Target, the peptidoglycan L-alanyl-D-glutamate endopeptidase CwlK: MTLNAKSIERLTGVHPHLVAIVQRTAAASAIPFQVSEGLRTPERQRELVAKGASQTQNSRHLTGHAVDVVLLNPDGSANWDFAKYREFSKDFLAAAAALSHPVIWGGAWTTLRDGPHFELDRKVYP

Starting binder, a nanobody numbered sequentially rather than by an antibody scheme: QVQLQESGGGLVQPGGSLRLSCAASGTISGLYIMGWYRQAPGKERELVASISYTDYTDYAESVEGRFTISRDNVKNTLYLQMNSLKPEDTAMYYCRDFLYDSWGQGTQVTVSS

Backbone model:
């Protein structure tokens, strides 16, 4: 598939290795998606923490080390079913492995599963 | 576990407005990804609006521009503001939590003259 213009815009300021993973995933995956967020301002992070939508002031989005995606149904509407994000994560992680750019999928977290979220592995990208 | 309870439905004239609420209770630390569905008699349940944890919103084409989904994570409450209501909006409306895959019991909206 081809990333739409909004997704490309939202990749502005995202780490080049993560951008490469997203682009490779778009070319390889059968699951349509958009980038819903990339680089985030400190003001927006503070708002998300205040409303309970984020647990930290030190989000990887603040440094361009994370992206959120939204998966799409055939009619273009958002698909939020976790099983679909698990399928998609296999494509994203395969793209990361092919590029040797280690990533962490938020949906694998045991405390709060964040299926839309992908970030560069802190062990390689502090 | 989370339990969801809808309210705010009722009878309204075409062109009118209603605000639906969905209160979440149980062991939760805030709303995550939420949606409003509706089901008219004899029809399948359809997703009307959804909101992500970072306020990415999506709407069914039939309601875009007329309905607004929002939430208040301090009150753990999801809202649906419905404006310019039409007879085809008549349905039972349900809220859904996508993290726990939980549903409310529904609230009836009836739009008729």
């Amino acid at each position: 598939m081809t990333l739409n213009a909004k997704s490309i815009e939202r990749l502005t300021g995202v780490h080049p290795h993560l951008v490469a993973i997203v682009q490779r995933t778009a070319a390889a995956s059968a699951i349509p998606f958009q980038v819903s967020e990339g680089l985030r301002t400190p003001e927006r992070q503070r708002e998300l923490v205040a409303k309970g939508a984020s647990q930290t002031q030190n989000s990887r989005h603040l440094t361009g080390h994370a992206v959120d995606v939204v998966l799409l149904n055939p009619d273009g509407s958002a698909n939020w079913d976790f099983a679909k994000y698990r399928e998609f994560s296999k494509d994203f992680l395969a793209a990361a492995a092919a590029l040797s750019h280690p990533v962490i999928w938020g949906g694998a977290w045991t405390t709060l599963r964040d299926g839309p979220h992908f970030e560069l592995d802190r062990k390689v990208y502090p | 576990q989370v339990q969801l309870q809808e309210s705010g439905g009722g009878l309204v004239q075409p062109g009118g407005s209603l605000r639906l609420s969905c209160a979440a209770s149980g062991t939760i630390s805030g709303l995550y990804i939420m949606g409003w569905y509706r089901q008219a008699p004899g029809k399948e349940r359809e997703l009307v609006a959804s909101i992500s944890y970072t306020d990415y919103t999506d709407y069914a084409e039939s309601v875009e521009g007329r309905f607004t989904i929002s939430r208040d994570n301090v009150k753990n409450t999801l809202y649906l503001q419905m404006n310019s209501l039409k007879p085809e909006d008549t349905a039972m409306y349900y809220c859904r939590d996508f993290l726990y895959d939980s549903w409310g019991q529904g609230t009836q909206v009836t739009v008729s003259s």

The site on the target spans strands (Gln34, Ser36, Val70), helices (Arg44, Lys51, Phe82, Tyr85) and loops (Ala78, Trp80, Thr111 to Pro116). All structures and binding effects here come from computation, not experiment.

Each step changes the binder and compares it with the reference, the best design so far. The first reference is the starting binder, which has no reliable modelled pose.

## Step 1: position 33

Problem: Say we change isoleucine 33 to leucine in CDR1. Gain, loss, or no real change in predicted binding?

Solution: Loss. Shifting the side chain's branch point leaves the binder unplaced, so contacts offer no explanation.

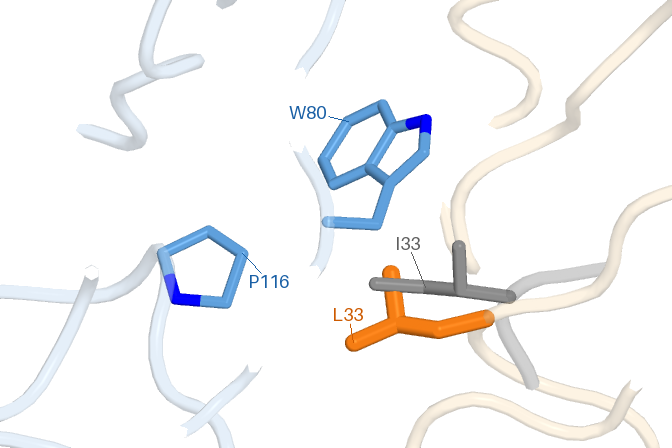
Isoleucine 33 to leucine with target Trp80 and Pro116, showing the old side chain in gray, the new in orange and target residues in blue. Only one of the repeated predictions is pictured each time, with dashes for its possible hydrogen bonds; only those that persist from model to model count as bonds in the text.

## Step 2: position 56

Problem: Which way does tyrosine 56 to threonine, in CDR2, shift predicted affinity?

Solution: Downward. A hydroxyl remains and the ring goes, but neither version docks reliably enough to show why that matters.

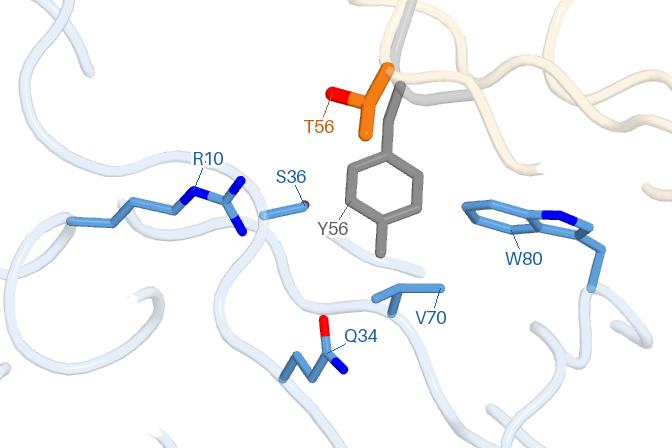
Tyrosine 56 to threonine with target Ser36, Val70 and Trp80.

## Step 3: position 50

Problem: With serine 50 to phenylalanine in CDR2, is the binder expected to retain less affinity?

Solution: Yes, less. A bulky ring replaces a small polar group, with no trustworthy contacts before or after.

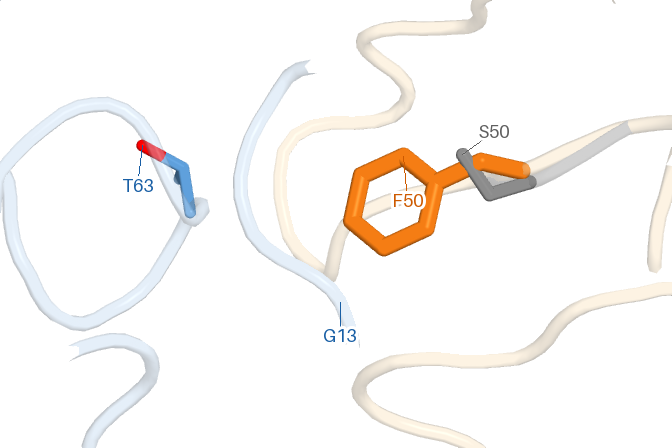
Serine 50 to phenylalanine with target Gly13 and Thr63, the old binder laid onto the new pose.

## Step 4: position 53

Problem: If we swap tyrosine 53 to tryptophan in CDR2, does the modelled hold differ?

Solution: Yes, it weakens. The pose stays uncertain with the larger ring, leaving the cause open.

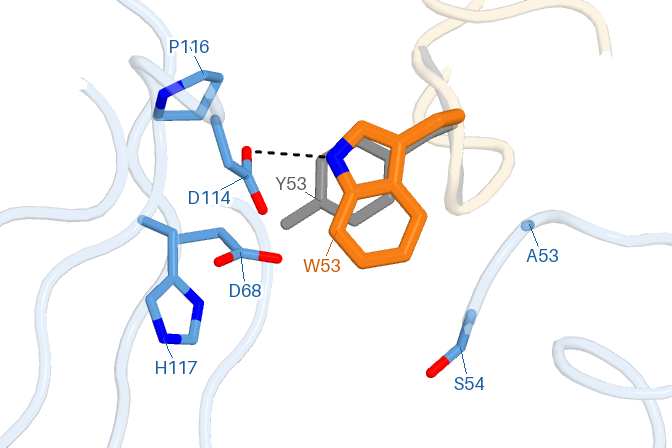
Tyrosine 53 to tryptophan with target Asp68, Asp114 and Pro116.

## Step 5: positions 50 and 54

Problem: Say we combine serine 50 to arginine and threonine 54 to asparagine in CDR2. Predicted gain, loss, or neither?

Solution: Loss. The added charge and amide bring no settled pose, and their effects cannot be separated.

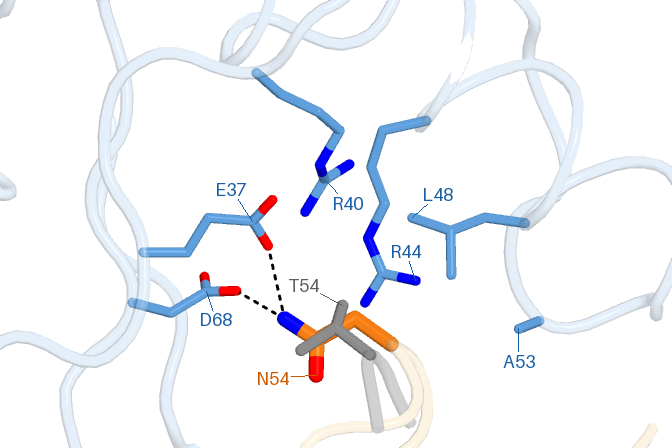
Threonine 54 to asparagine with target Glu37, Arg40 and Arg44.

## Step 6: position 53

Problem: In which direction does tyrosine 53 to asparagine move computed affinity?

Solution: Upward. The previously unplaced binder now docks convincingly, with Asn53 hydrogen bonding to target Asp114. A short amide can donate to a carboxylate and plausibly fits where the rings of tyrosine and tryptophan do not. Asn53 enters the reference.

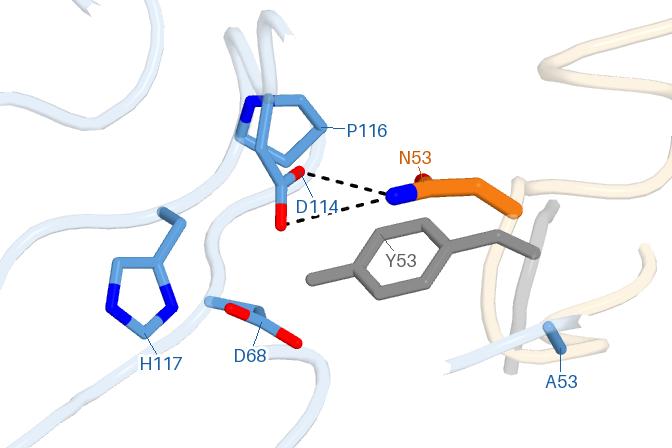
Tyrosine 53 to asparagine with target Asp68, Asp114 and Pro116.

## Step 7: position 52

Problem: Does serine 52 to leucine, in CDR2, leave less predicted affinity than the reference has?

Solution: Yes, far less. Ser52 rests against target Trp80, and with leucine the pose becomes unreliable. There may be room for only a small side chain.

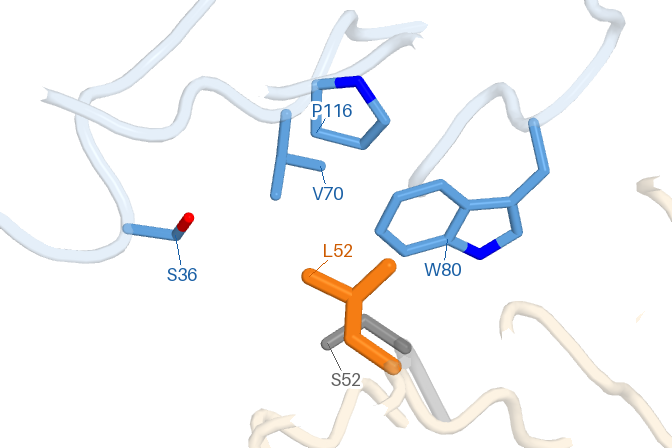
Serine 52 to leucine with target Val70 and Trp80.

## Step 8: position 56

Problem: If we try tyrosine 56 to threonine again, now with Asn53, does the modelled hold differ?

Solution: Yes, it weakens greatly. Tyr56 lies against target Ser36, Val70 and Trp80, while the variant has no dependable placement. Threonine is probably too short to cover that patch.

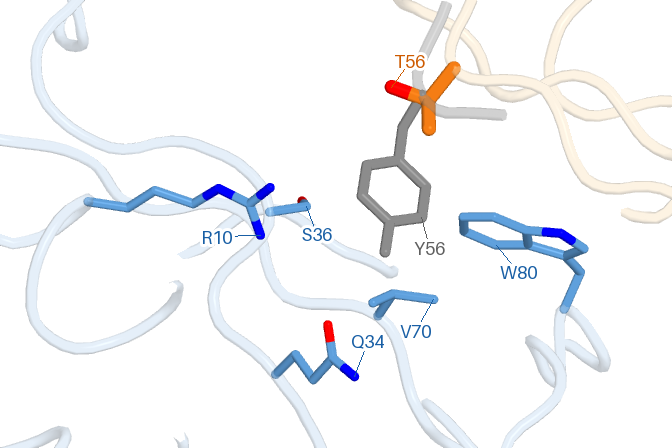
Tyrosine 56 to threonine with target Ser36, Val70 and Trp80.

## Step 9: positions 29 and 32

Problem: Say we make serine 29 to glutamine and tyrosine 32 to glutamine in CDR1. Predicted gain, loss, or neither?

Solution: No real change. Position 29 trades a glancing contact with target Gln55 for equally faint ones with Thr111 and Leu112. Tyr32 only brushes target Arg113 to Pro116, and Gln32 makes no lasting contact, so little seems at stake. The reference stays.

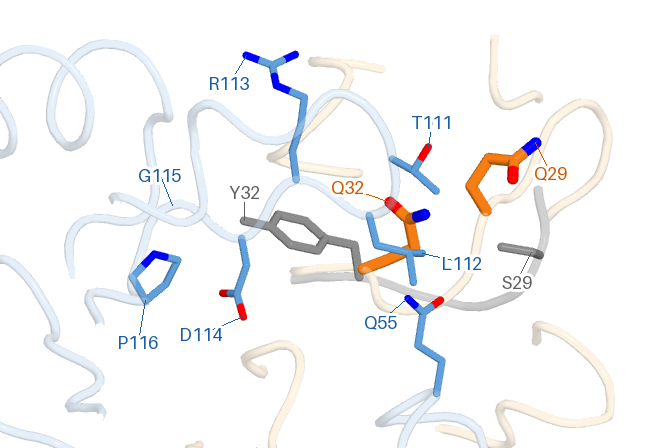
Serine 29 and tyrosine 32 to glutamine, with target Gln55 and Thr111 to Pro116.

## Step 10: positions 56 and 96

Problem: Which way do tyrosine 56 to lysine and, in CDR3, arginine 96 to tyrosine shift predicted affinity?

Solution: Sharply downward. The pair removes both the ring against target Val70 and Trp80 and Arg96's salt bridge to target Asp81, and docking becomes uncertain. Either loss could be responsible.

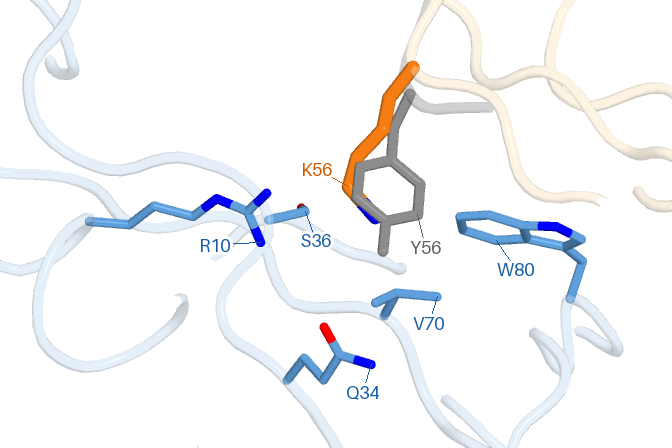
Tyrosine 56 to lysine with target Val70 and Trp80, the variant laid onto the earlier pose.

## Step 11: positions 33 and 58

Problem: With isoleucine 33 to leucine and, in CDR2, aspartate 58 to asparagine, is less affinity expected?

Solution: Yes, much less. In the reference, Ile33 sits against target Trp80 and Pro116, and Asp58 hydrogen bonds to the backbone of target Ala78. The variant finds no firm pose, and this step alone cannot divide the blame.

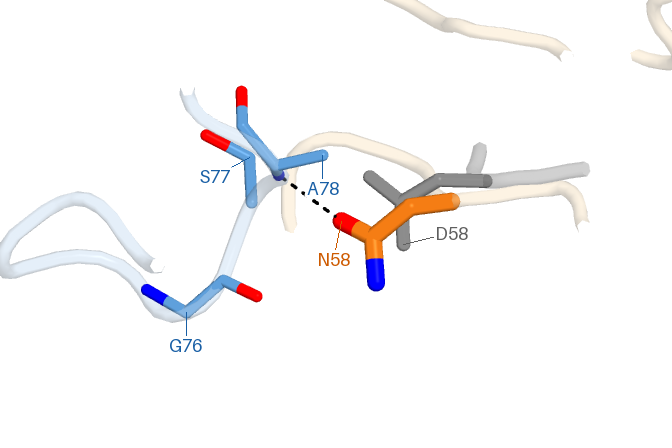
Aspartate 58 to asparagine with target Gly76, Ser77 and Ala78.

## Step 12: position 58

Problem: If we swap only aspartate 58 to asparagine, does the modelled hold differ?

Solution: Yes, it weakens. Asn58 still touches target Ala78 but loses the backbone hydrogen bond, perhaps because an amide is a poorer acceptor than a carboxylate. The drop is smaller than in step 11, suggesting that Leu33 adds harm there.

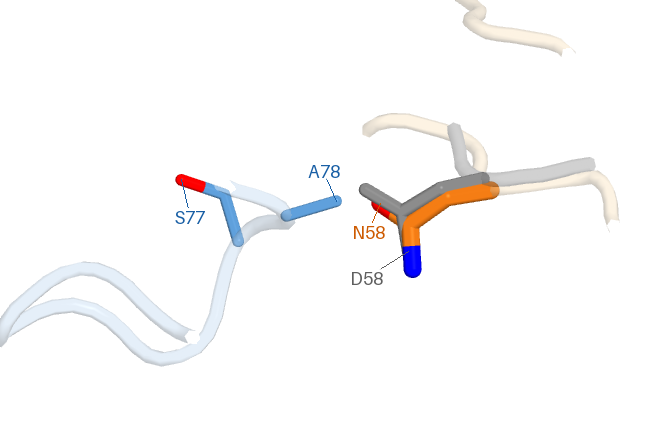
Aspartate 58 to asparagine with target Ser77 and Ala78.

## Step 13: positions 32 and 98

Problem: Say we pair tyrosine 32 to valine with phenylalanine 98 to serine in CDR3. Predicted gain, loss, or neither?

Solution: A large loss, with no credible pose. Tyr32 only grazes the target, whereas Phe98 presses on target Trp80. Removing the Phe98 ring is the likelier cause, though it is not tested alone.

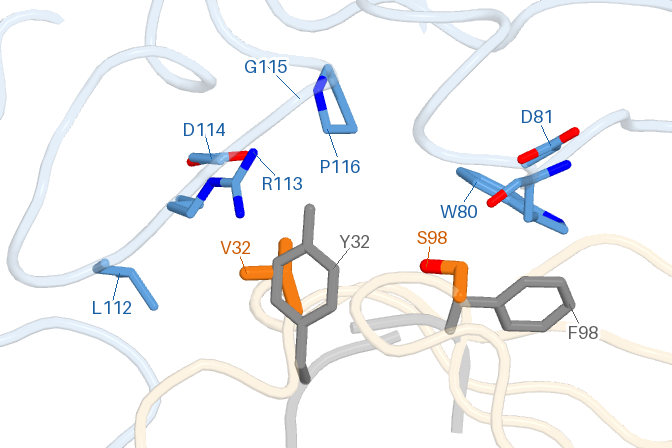
Tyrosine 32 to valine and phenylalanine 98 to serine, with target Trp80 and Leu112 to Pro116.

## Step 14: position 98

Problem: In which direction does phenylalanine 98 to tyrosine move computed affinity?

Solution: Neither; it is about the same. Both rings lean on target Trp80, and the hydroxyl apparently adds nothing. The reference keeps Phe98.

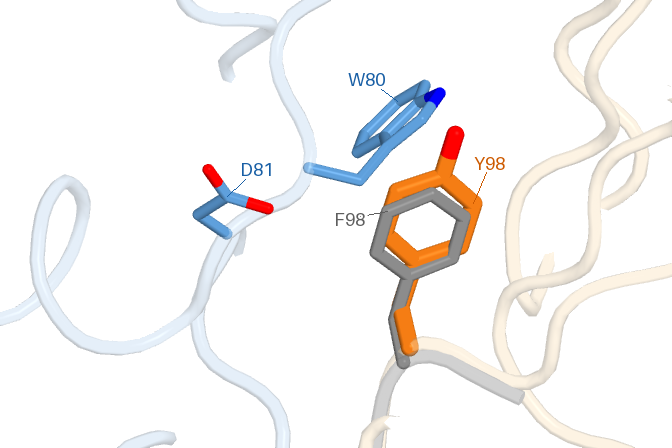
Phenylalanine 98 to tyrosine with target Trp80 and Asp81.

## Step 15: positions 32 and 96

Problem: Do tyrosine 32 to valine and arginine 96 to histidine leave less predicted affinity?

Solution: Yes, less. Val32 exchanges tyrosine's light contacts for packing against target Leu112, but His96, shorter and mostly neutral, loses arginine's salt bridge to target Asp81. That may outweigh the new packing, though neither change is isolated.

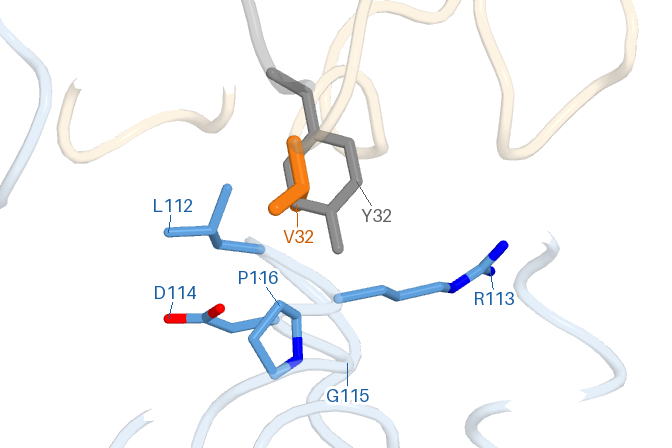
Tyrosine 32 to valine with target Leu112 to Pro116.

## Step 16: position 50

Problem: If we swap serine 50 to valine, does the modelled hold differ?

Solution: Yes, it weakens, and the pose becomes doubtful. Ser50 both touches and hydrogen bonds to target Trp80. Valine is bulkier and lacks the hydroxyl, so a small polar residue seems preferred, consistent with the earlier phenylalanine and arginine variants.

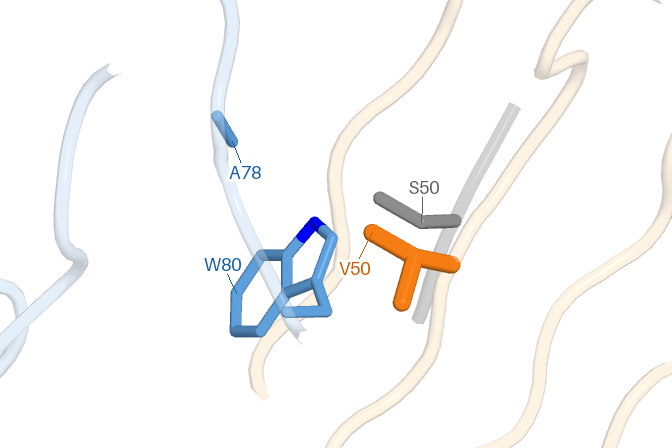
Serine 50 to valine with target Ala78 and Trp80.

## Step 17: positions 32 and 33

Problem: Say we combine tyrosine 32 to phenylalanine and isoleucine 33 to alanine. Predicted gain, loss, or neither?

Solution: A large gain. Where Tyr32 only skims a target loop, Phe32 nestles among target Trp80, Phe82, Tyr85, Gly115 and Pro116. Ala33 keeps isoleucine's contact with Trp80 but gives up Pro116, and binder Leu31 now meets target Leu112. Trimming position 33 may make room for a ring that, without its hydroxyl, is easier to bury, but the credit belongs to the pair. Both changes enter the reference.

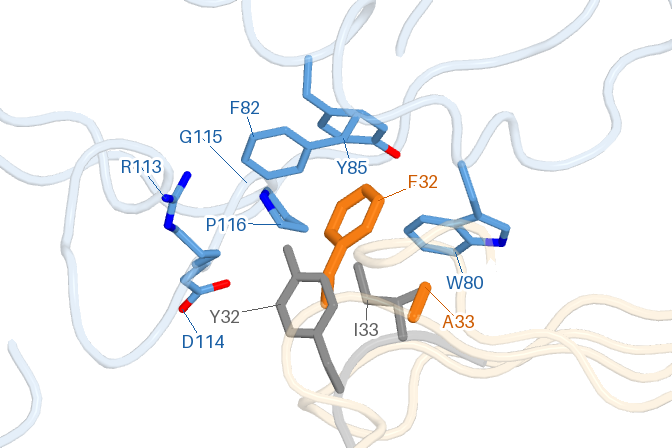
Tyrosine 32 to phenylalanine and isoleucine 33 to alanine, with target Trp80, Phe82, Tyr85 and Pro116.

## The resulting design

The best design overall carries Phe32, Ala33 and Asn53, has a confidently modelled interface, and is predicted to bind far better than the start.

Final sequence: QVQLQESGGGLVQPGGSLRLSCAASGTISGLFAMGWYRQAPGKERELVASISNTDYTDYAESVEGRFTISRDNVKNTLYLQMNSLKPEDTAMYYCRDFLYDSWGQGTQVTVSS

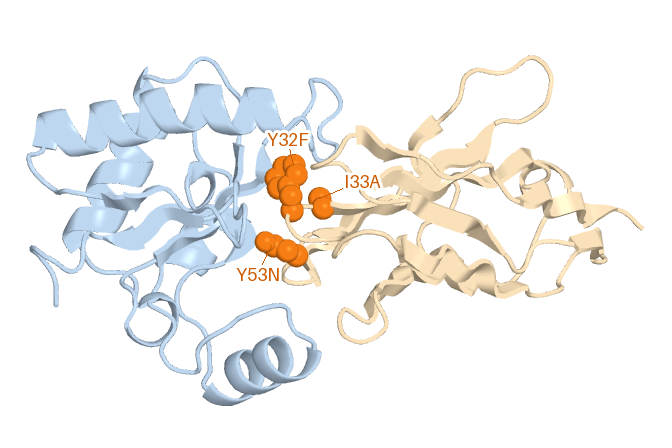
The whole final complex, with the target pale blue, the binder pale orange and side chains that differ from the start as orange spheres.

## What the target wants

The predictions favor surrounding target Trp80 with a mix of rings and small side chains. On the binder, that means phenylalanine at 32 paired with alanine at 33, serines at 50 and 52, tyrosine at 56, and phenylalanine or tyrosine at 98. Binder Leu31 extends the packing to target Leu112, and Leu99 to Phe82 and Arg113.

Around this core, the models favor well-matched polar partners: binder Asn53 for target Asp114, and Asp58 for the backbone of Ala78. The final model also links binder Asp55 to target Lys51 by a salt bridge, and the binder's Thr54 backbone and Tyr56 to target Arg44 and Gln34 by hydrogen bonds, though these bonds are not tested individually. Binder Arg96 is less certain: both variants replacing it fare worse, but its bridge to target Asp81 is not among the final contacts.

The predictions disfavor added bulk at binder positions 50 and 52, large rings at 53, leucine at 33, neutralizing Asp58, and removing the ring at 56 or, probably, 98.